# Designing a minibinder for a STAS/SEC14 domain-containing protein

The target is a STAS/SEC14 domain-containing protein from Candidatus Thermofonsia Clade 1 bacterium.

Target sequence: MPIHIEWYDPENNIVLSTFIGDTELAEIEEALTTYIGFLEKSERMVHFMADMRQLGKAKGFAFSEIKLLQQFLKHPRMGYTVMIGRQPGVHFVLKVLSQLFNLRYATFGDVEEGARYLREVIRIHGL

Starting binder sequence: MMTDEEKEKHLERLSNGLQVLIAMIEESGKLTEDEIKALVIAIAFYMGEEVEKNDLDDDDVDELYERSRKVVERAIA

Modelled complex:
Amino acid sequence: MPIHIEWYDPENNIVLSTFIGDTELAEIEEALTTYIGFLEKSERMVHFMADMRQLGKAKGFAFSEIKLLQQFLKHPRMGYTVMIGRQPGVHFVLKVLSQLFNLRYATFGDVEEGARYLREVIRIHGL
Amino acid sequence: MMTDEEKEKHLERLSNGLQVLIAMIEESGKLTEDEIKALVIAIAFYMGEEVEKNDLDDDDVDELYERSRKVVERAIA
Repeated sequence: MPIHIEWYDPENNIVLSTFIGDTELAEIEEALTTYIGFLEKSERMVHFMADMRQLGKAKGFAFSEIKLLQQFLKHPRMGYTVMIGRQPGVHFVLKVLSQLFNLRYATFGDVEEGARYLREVIRIHGL
Repeated sequence: MMTDEEKEKHLERLSNGLQVLIAMIEESGKLTEDEIKALVIAIAFYMGEEVEKNDLDDDDVDELYERSRKVVERAIA
């Protein structure tokens, strides 16, 4: 699986996804479905870290994938988002998504930096 | 590696392409807000792929976003 998704810090409702290598449409759709599953099962906000340092190429997209993405981003328990790594193309997409959906995101160079940021904003805002 | 001139031409092509697509959406009058947002997302993925293919950096991304921002605002108006 090129996309591994797990609880990183269950106490603070932080989920980590790790992207390794190239991805197919079905793998992206499965990941989005899994993200939505985390949101549906939780009674509190869920926060997401995406580690894209080893991300390869993604193979296109379909409107069904975009529909799942919208369902995920609109979810009432969607919390803060952190991206790990420097991927300029992904950063452009995140800027557009942030504008369309008021996505709260930040970028960091490693998972521990991202986690410290998330724990701090969660603490400050009582989420 | 792109020269500054080649980068400017590429950014202009991407920005102009987005403007044409939004103009087509406006002329149609037949798409829902959700459908317009889906198209903007699809275009954003395409533009992100072009950023990666051409080794554009974060400054180029900021410029591309600024050229695109007004069009994205219309899509969600």

All structures and binding outcomes here are computer predictions, not measurements.

## Where the binder's helices meet the target

Is predicted binding enhanced by the binder mutation E73D?

Result: No, it is essentially unaltered in the model. In helix 3, Glu73 only grazes the target's Gln99, while the shorter Asp hydrogen-bonds to it with no evident benefit. The starting design remains the reference, the best design so far, on which each variant is built.

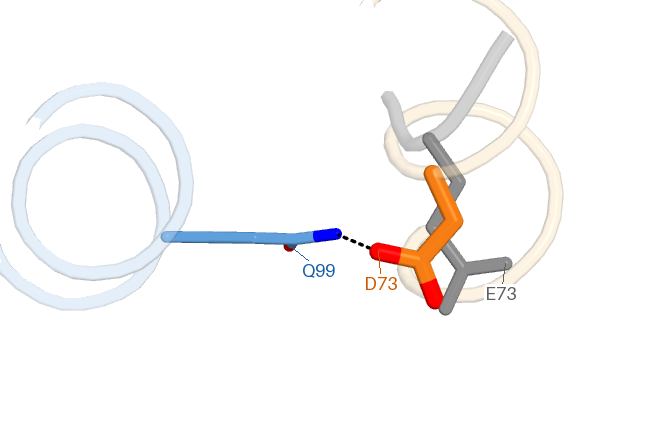
E73D beside target Gln99, with the old side chain gray, the new one orange and target residues blue. Only one of the repeated predictions is pictured each time, with dashes for its possible hydrogen bonds; a bond that most other predictions lack is treated as absent in the text.

Relative to the reference, would M47K be expected to raise or lower binding?

Result: Lower it, most likely by a wide margin. Both side chains at this helix 2 position rest against the target's Phe92, but lysine brings a charge that is probably costly beside a nonpolar patch. Binder Asp58 also loses its hydrogen bond to target His91. Met47 stays.

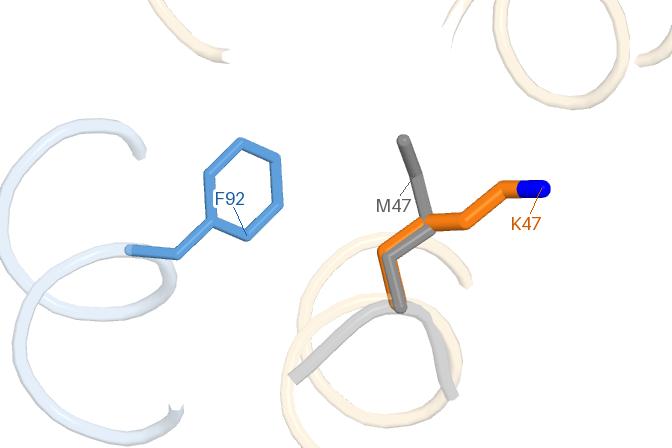
M47K beside target Phe92.

Do I41V, A42W and L64I together leave predicted affinity intact?

Result: No, computed affinity drops sharply. In helix 2, the smaller Val41 keeps the target's Ile66, Leu97 and Phe101 but lets go of Gln70 and Leu100. Trp42 leans on target Ile66, and Ile64 in helix 3 still meets Phe92. An underfilled hydrophobic patch is one possible cause, though no mutation is isolated. None is kept.

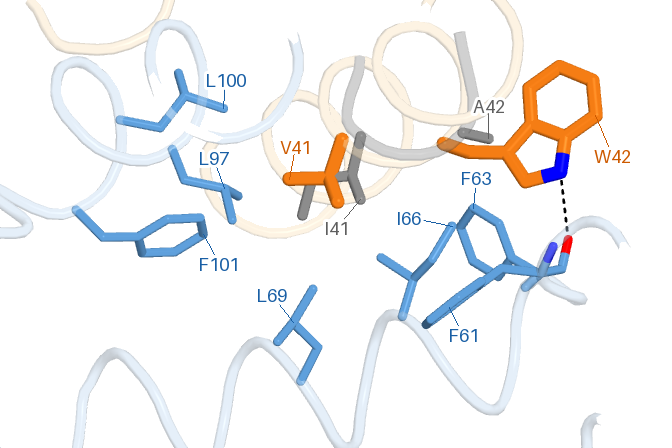
I41V and A42W among target Phe61, Ile66, Leu97, Leu100 and Phe101.

With D34W, E49G and V61I, is modelled binding tightened or loosened?

Result: Much loosened, by the look of the prediction. Trp34 in helix 2 gives up a salt bridge to the target's Lys74 for contacts with Phe63, Lys67 and Gln70. Gly49 removes a marginal contact and may destabilize the same helix, while Ile61 in helix 3 loses target Lys95. Any of these could contribute, and the reference stands.

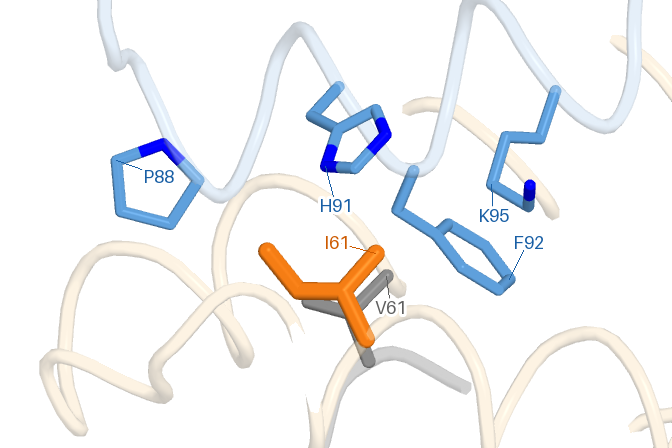
V61I with target Pro88, His91, Phe92 and Lys95.

Is the V40L variant predicted to be a stronger binder?

Result: No, it is expected to bind about as well. Leucine meets the target's Leu100 as valine does, but neighboring binder Ile41 loses that contact, so the extra bulk may merely redistribute the packing. Val40 stays.

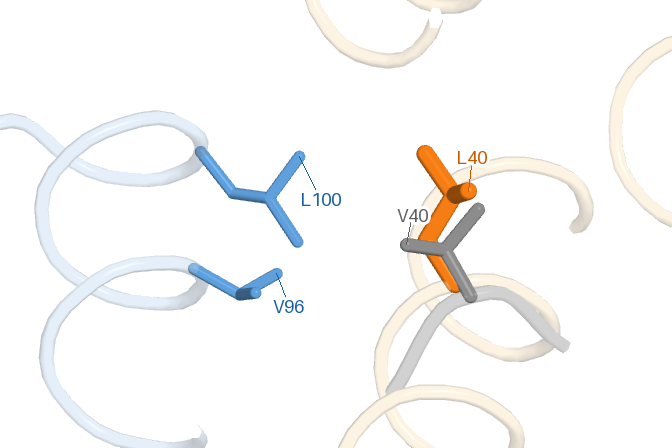
V40L near target Val96 and Leu100.

## Helix 3 and the surroundings of target Phe92

Is predicted binding enhanced by V72I?

Result: Yes, it is greatly enhanced in the model. Val72 in helix 3 lies against the target's Gln99 and Leu100, whereas isoleucine lies against Val96 and Gln99. Binder Tyr65 also settles against Gln99. The added methyl group probably improves the nonpolar fit against this target helix. This variant becomes the reference.

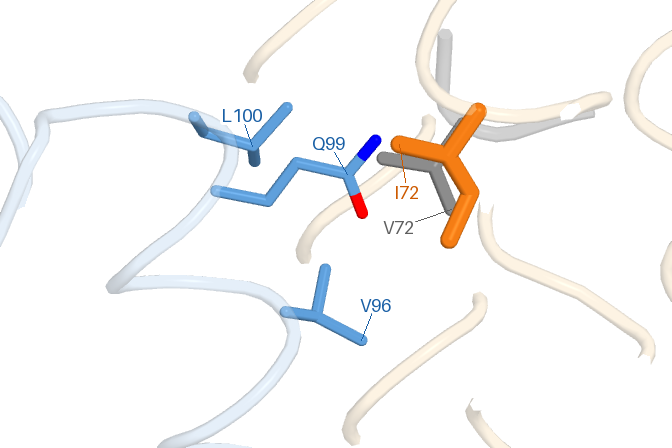
V72I with target Val96, Gln99 and Leu100.

Would L18K, M47L and D57Y be expected to raise or lower binding?

Result: Lower it substantially, most likely. Leu18 in helix 1 skims the target's Phe92 and the loop residue Asp57 skims Pro88, but neither replacement holds a contact. Leu47 still meets Phe92. Elsewhere, binder Lys37 and Asp58 lose their hydrogen bonds to the target. A charge near Phe92 may again be unwelcome, but the causes cannot be separated. All are discarded.

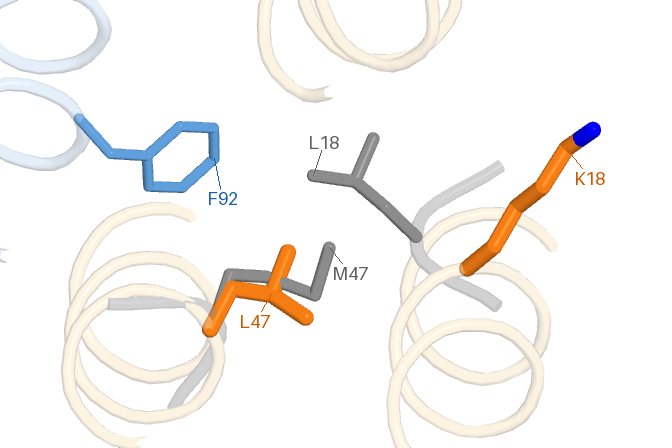
M47L and L18K around target Phe92.

Do F45L, D58N and R69H leave predicted affinity intact?

Result: Computed affinity actually increases. Leu45 in helix 2 covers the same target residues as phenylalanine: Phe61, Ile66 and Val93. In helix 3, the neutral Asn58 gives up a salt bridge to target Arg86 and a hydrogen bond to His91, resting instead against Pro88 and His91, while binder Asp62 now bonds to His91. His69 preserves the backbone hydrogen bond with target Gln99. No single mutation can be credited, and all enter the reference.

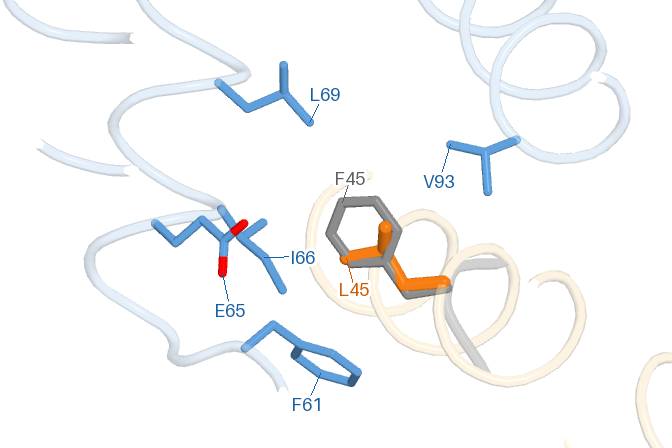
F45L among target Phe61, Ile66, Leu69 and Val93.

With L18I, is modelled binding tightened or loosened?

Result: Seemingly neither, in the prediction. Isoleucine reaches from helix 1 to the target's Phe92, which Leu18 does not reliably touch in this reference. The added contact is apparently not enough to matter, and the reference is unchanged.

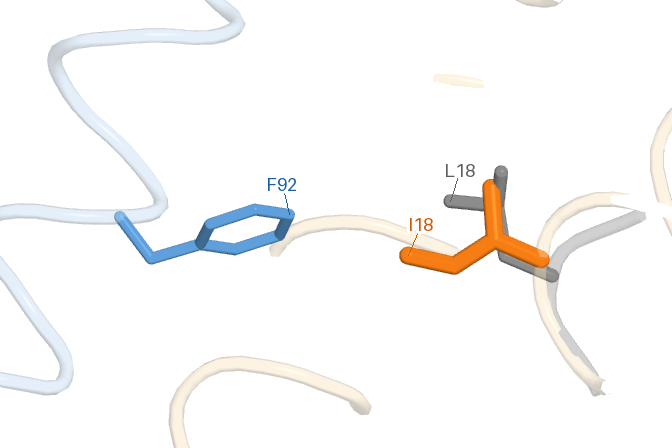
L18I beside target Phe92.

Is the variant with D57N, L64Y and E73A predicted to be a stronger binder?

Result: No, it is expected to be far weaker. Asn57 and Ala73 remain on the fringe of the interface, like the residues they replace. The clearest change is that Tyr64 loses leucine's contact with the target's Phe92, suggesting that the larger, more polar ring fits poorly there. The variant is set aside.

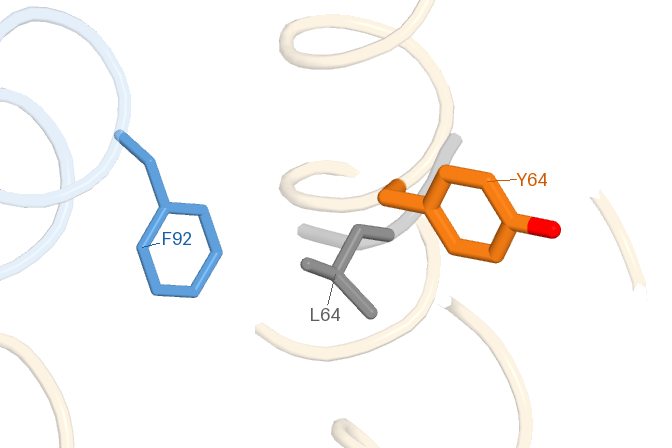
L64Y near target Phe92.

## The middle of helix 2 and the adjoining face of helix 3

Is predicted binding enhanced by I41W, A44F and H69R?

Result: No, it is greatly diminished in the model. Trp41 loses the target's Gln70 and Phe101, although Phe44 adds Phe92 to alanine's contact with Val96. Arg69 has no lasting partner, and binder Asp34 and Lys37 lose their polar links to the target. The large rings may wedge helix 2 out of position. The reference stands.

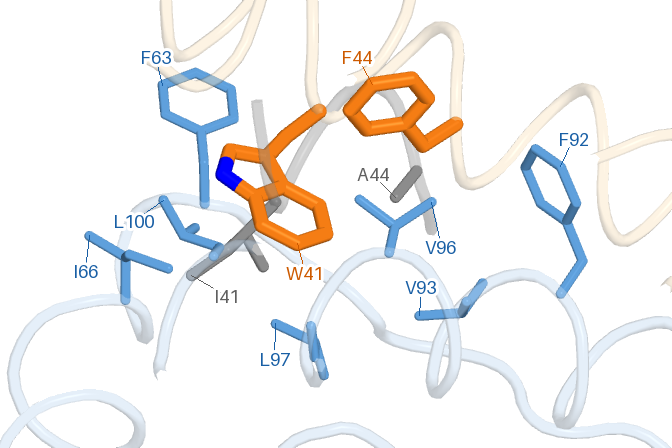
I41W and A44F with target Ile66, Phe92, Val96, Leu97 and Leu100.

Would V40L, G48N and V51L be expected to raise or lower binding?

Result: Most likely lower it a great deal. Asn48 hydrogen-bonds to the backbone of the target's Gly89 and Phe92, which glycine only brushes. Leu51 trades target Pro88 and Gly89 for Phe92, and binder Ile72 loses Val96. Leu40 still meets target Leu100 and was neutral alone in an earlier background, so crowding at 48 or 51 is the likelier cause, despite the new bonds. None is kept.

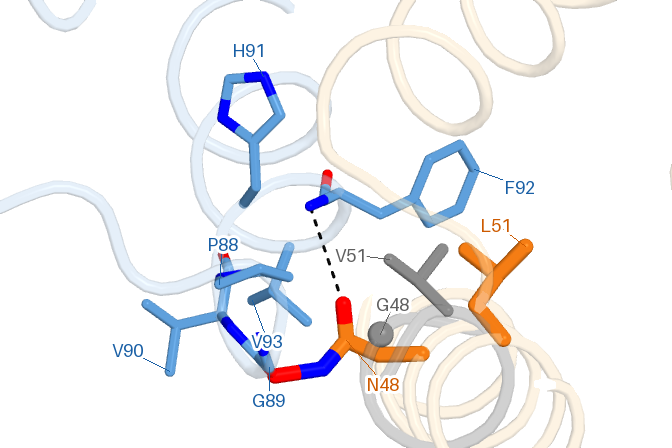
G48N and V51L with target Pro88, Gly89, Phe92 and Val93.

Do Y65H, H69R and I72V leave predicted affinity intact?

Result: No, computed affinity drops. His65 keeps tyrosine's hydrogen bond to the target's Gln99 and gains Phe92 but loses Val96. Arg69 retains the backbone bond with Gln99, while Val72 also gives up Val96. Undoing the favorable V72I plausibly explains the decline, so this says little about histidine at 65. The reference is retained.

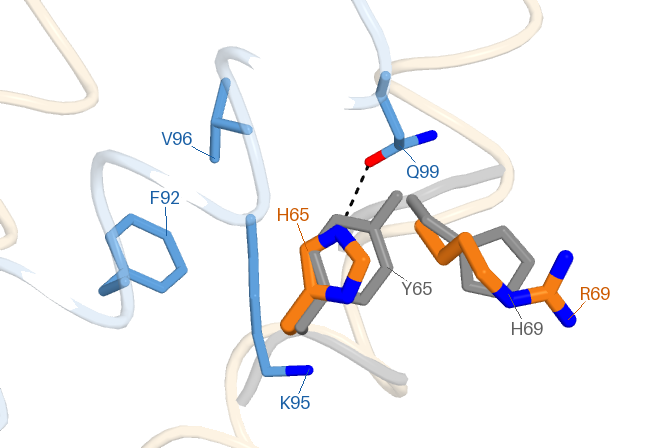
Y65H and H69R with target Phe92, Lys95, Val96 and Gln99.

With A44M, V61I and L64G, is modelled binding tightened or loosened?

Result: Severely loosened, by the look of the prediction. The binder has no reliable placement, so the new contacts cannot be read. In the reference, Ala44 faces the target's Val96, and Val61 and Leu64 flank Phe92. Methionine might crowd the interface, while glycine removes a nonpolar side chain and tends to weaken helices. The variant is dropped.

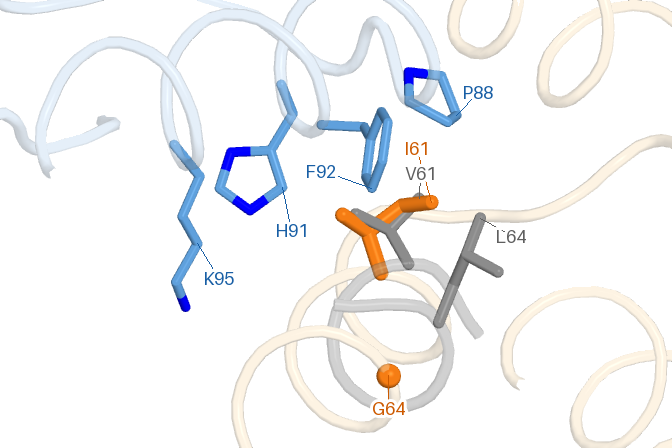
V61I and L64G near target Pro88, His91, Phe92 and Lys95.

## The flanks of the interface, from target Phe61 to Gln99

Is the variant with L18I, Y46I and Y65H predicted to be a stronger binder?

Result: Yes, it is expected to be stronger. Ile18 reaches the target's Phe92, and Ile46 in helix 2 nestles against Phe61, which tyrosine only skims. His65 adds Phe92 while keeping Lys95, Val96 and the hydrogen bond to Gln99. Binder His69 and Glu73 also engage Gln99 more closely. L18I alone was neutral, pointing to the other mutations or to the combination. All are carried forward.

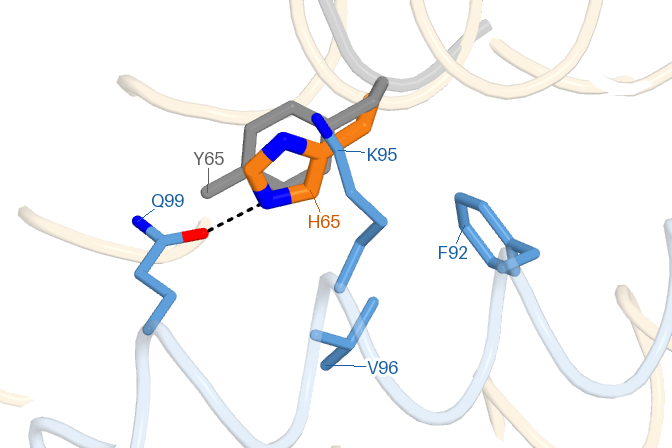
Y65H with target Phe92, Lys95, Val96 and Gln99.

Is predicted binding enhanced by N58D, V61I and H65Y?

Result: No, it is markedly diminished in the model. Asp58 hydrogen-bonds to the target's His91, while binder Asp62 loses its bond to that residue. Tyr65 and binder Ile18 both lose target Phe92. Ile61 has the same partners as valine, so contacts reveal little about its role, though every variant containing it fares badly. The reference stands.

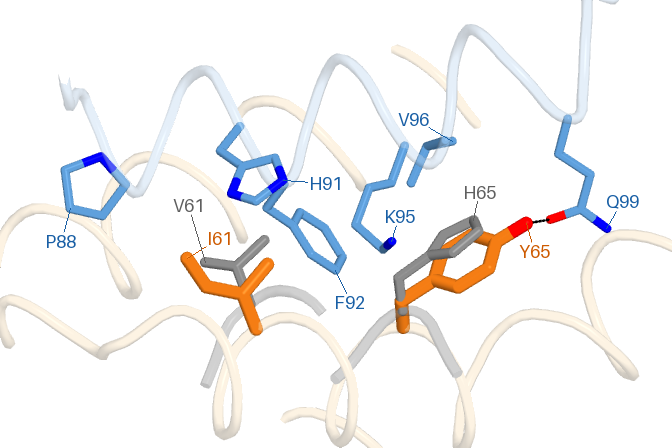
H65Y and V61I with target Pro88, His91, Phe92, Lys95, Val96 and Gln99.

Would D34T, K37L and L64W be expected to raise or lower binding?

Result: Lower it steeply, most likely. In helix 2, Thr34 exchanges the salt bridge with the target's Lys74 for a hydrogen bond to Gln70, although binder Glu33 picks up Lys74. Leu37 gains nonpolar contacts but cannot make lysine's bond to the backbone of target Leu100. Trp64 still meets Phe92. Binder Ile41 loses Gln70 and Phe101, suggesting that helix 2 shifts. None is kept.

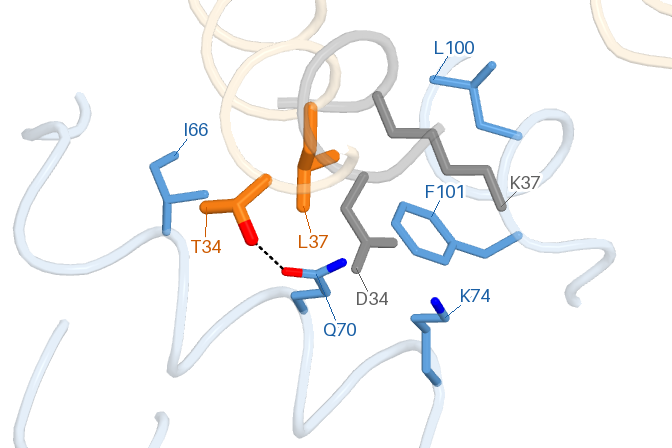
K37L and D34T with target Ile66, Gln70, Lys74, Leu100 and Phe101.

Do A42V, H69F and E73M leave predicted affinity intact?

Result: No, computed affinity falls sharply. Val42 meets the target's Phe61 as alanine does, but binder Leu45 loses Ile66, Ile46 loses Phe61, and Lys37 loses its bond to Leu100. Phe69 keeps histidine's contacts with target Gln99, while Met73 touches Gln99 without glutamate's hydrogen bond. Crowding in helix 2 or lost polarity near Gln99 could be responsible. The reference is unchanged.

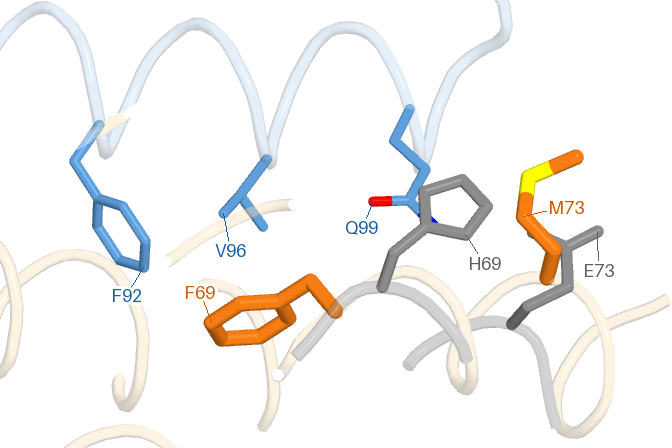
H69F and E73M near target Phe92, Val96 and Gln99.

## What the target wants from a binder

The best design overall is the variant that adds L18I, Y46I and Y65H to the earlier V72I, F45L, D58N and R69H. It is predicted to bind far better than the starting design, with a confidently modelled interface.

Final binder sequence: MMTDEEKEKHLERLSNGIQVLIAMIEESGKLTEDEIKALVIAIALIMGEEVEKNDLDNDDVDELHERSHKVIERAIA

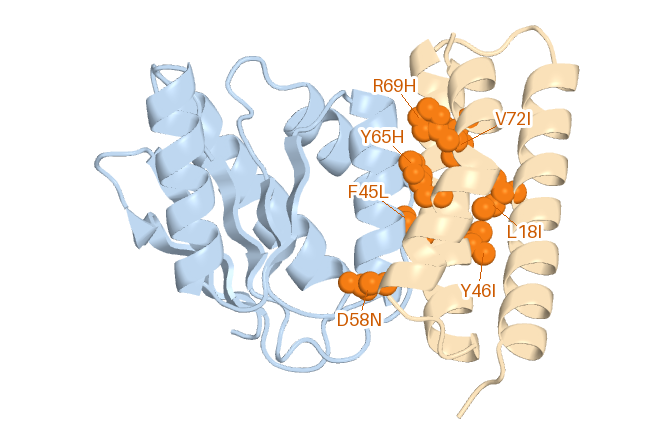
The final complex, with the target pale blue, the binder pale orange and side chains that differ from the start as orange spheres.

The predictions favor a core of medium-sized nonpolar side chains. Binder Ile41, Leu45 and Ile46 cover the target patch formed by Phe61, Ile66, Val93, Leu97 and Phe101. Binder Ile18, Met47, Val61 and Leu64 surround target Phe92. Isoleucine at 72, against target Val96 and Gln99, is the only gain traced to a single mutation.

Around this core, the favored design is polar. Binder Asp34 pairs with target Lys74, and Lys37 bonds to the backbone of Leu100. Binder Asn58 and Asp62 meet His91, with Asp62 also pairing with Lys95, while His65, His69 and Glu73 gather around Gln99.

The predictions most clearly disfavor lysine at binder position 47. They also argue for keeping Ala42, Ala44, Gly48 and Val51 small and leaving Ile41, Val61 and Leu64 alone, though that evidence comes from combined mutations. An extra contact or hydrogen bond does not by itself improve predicted binding, especially when the fit of neighboring residues is disturbed.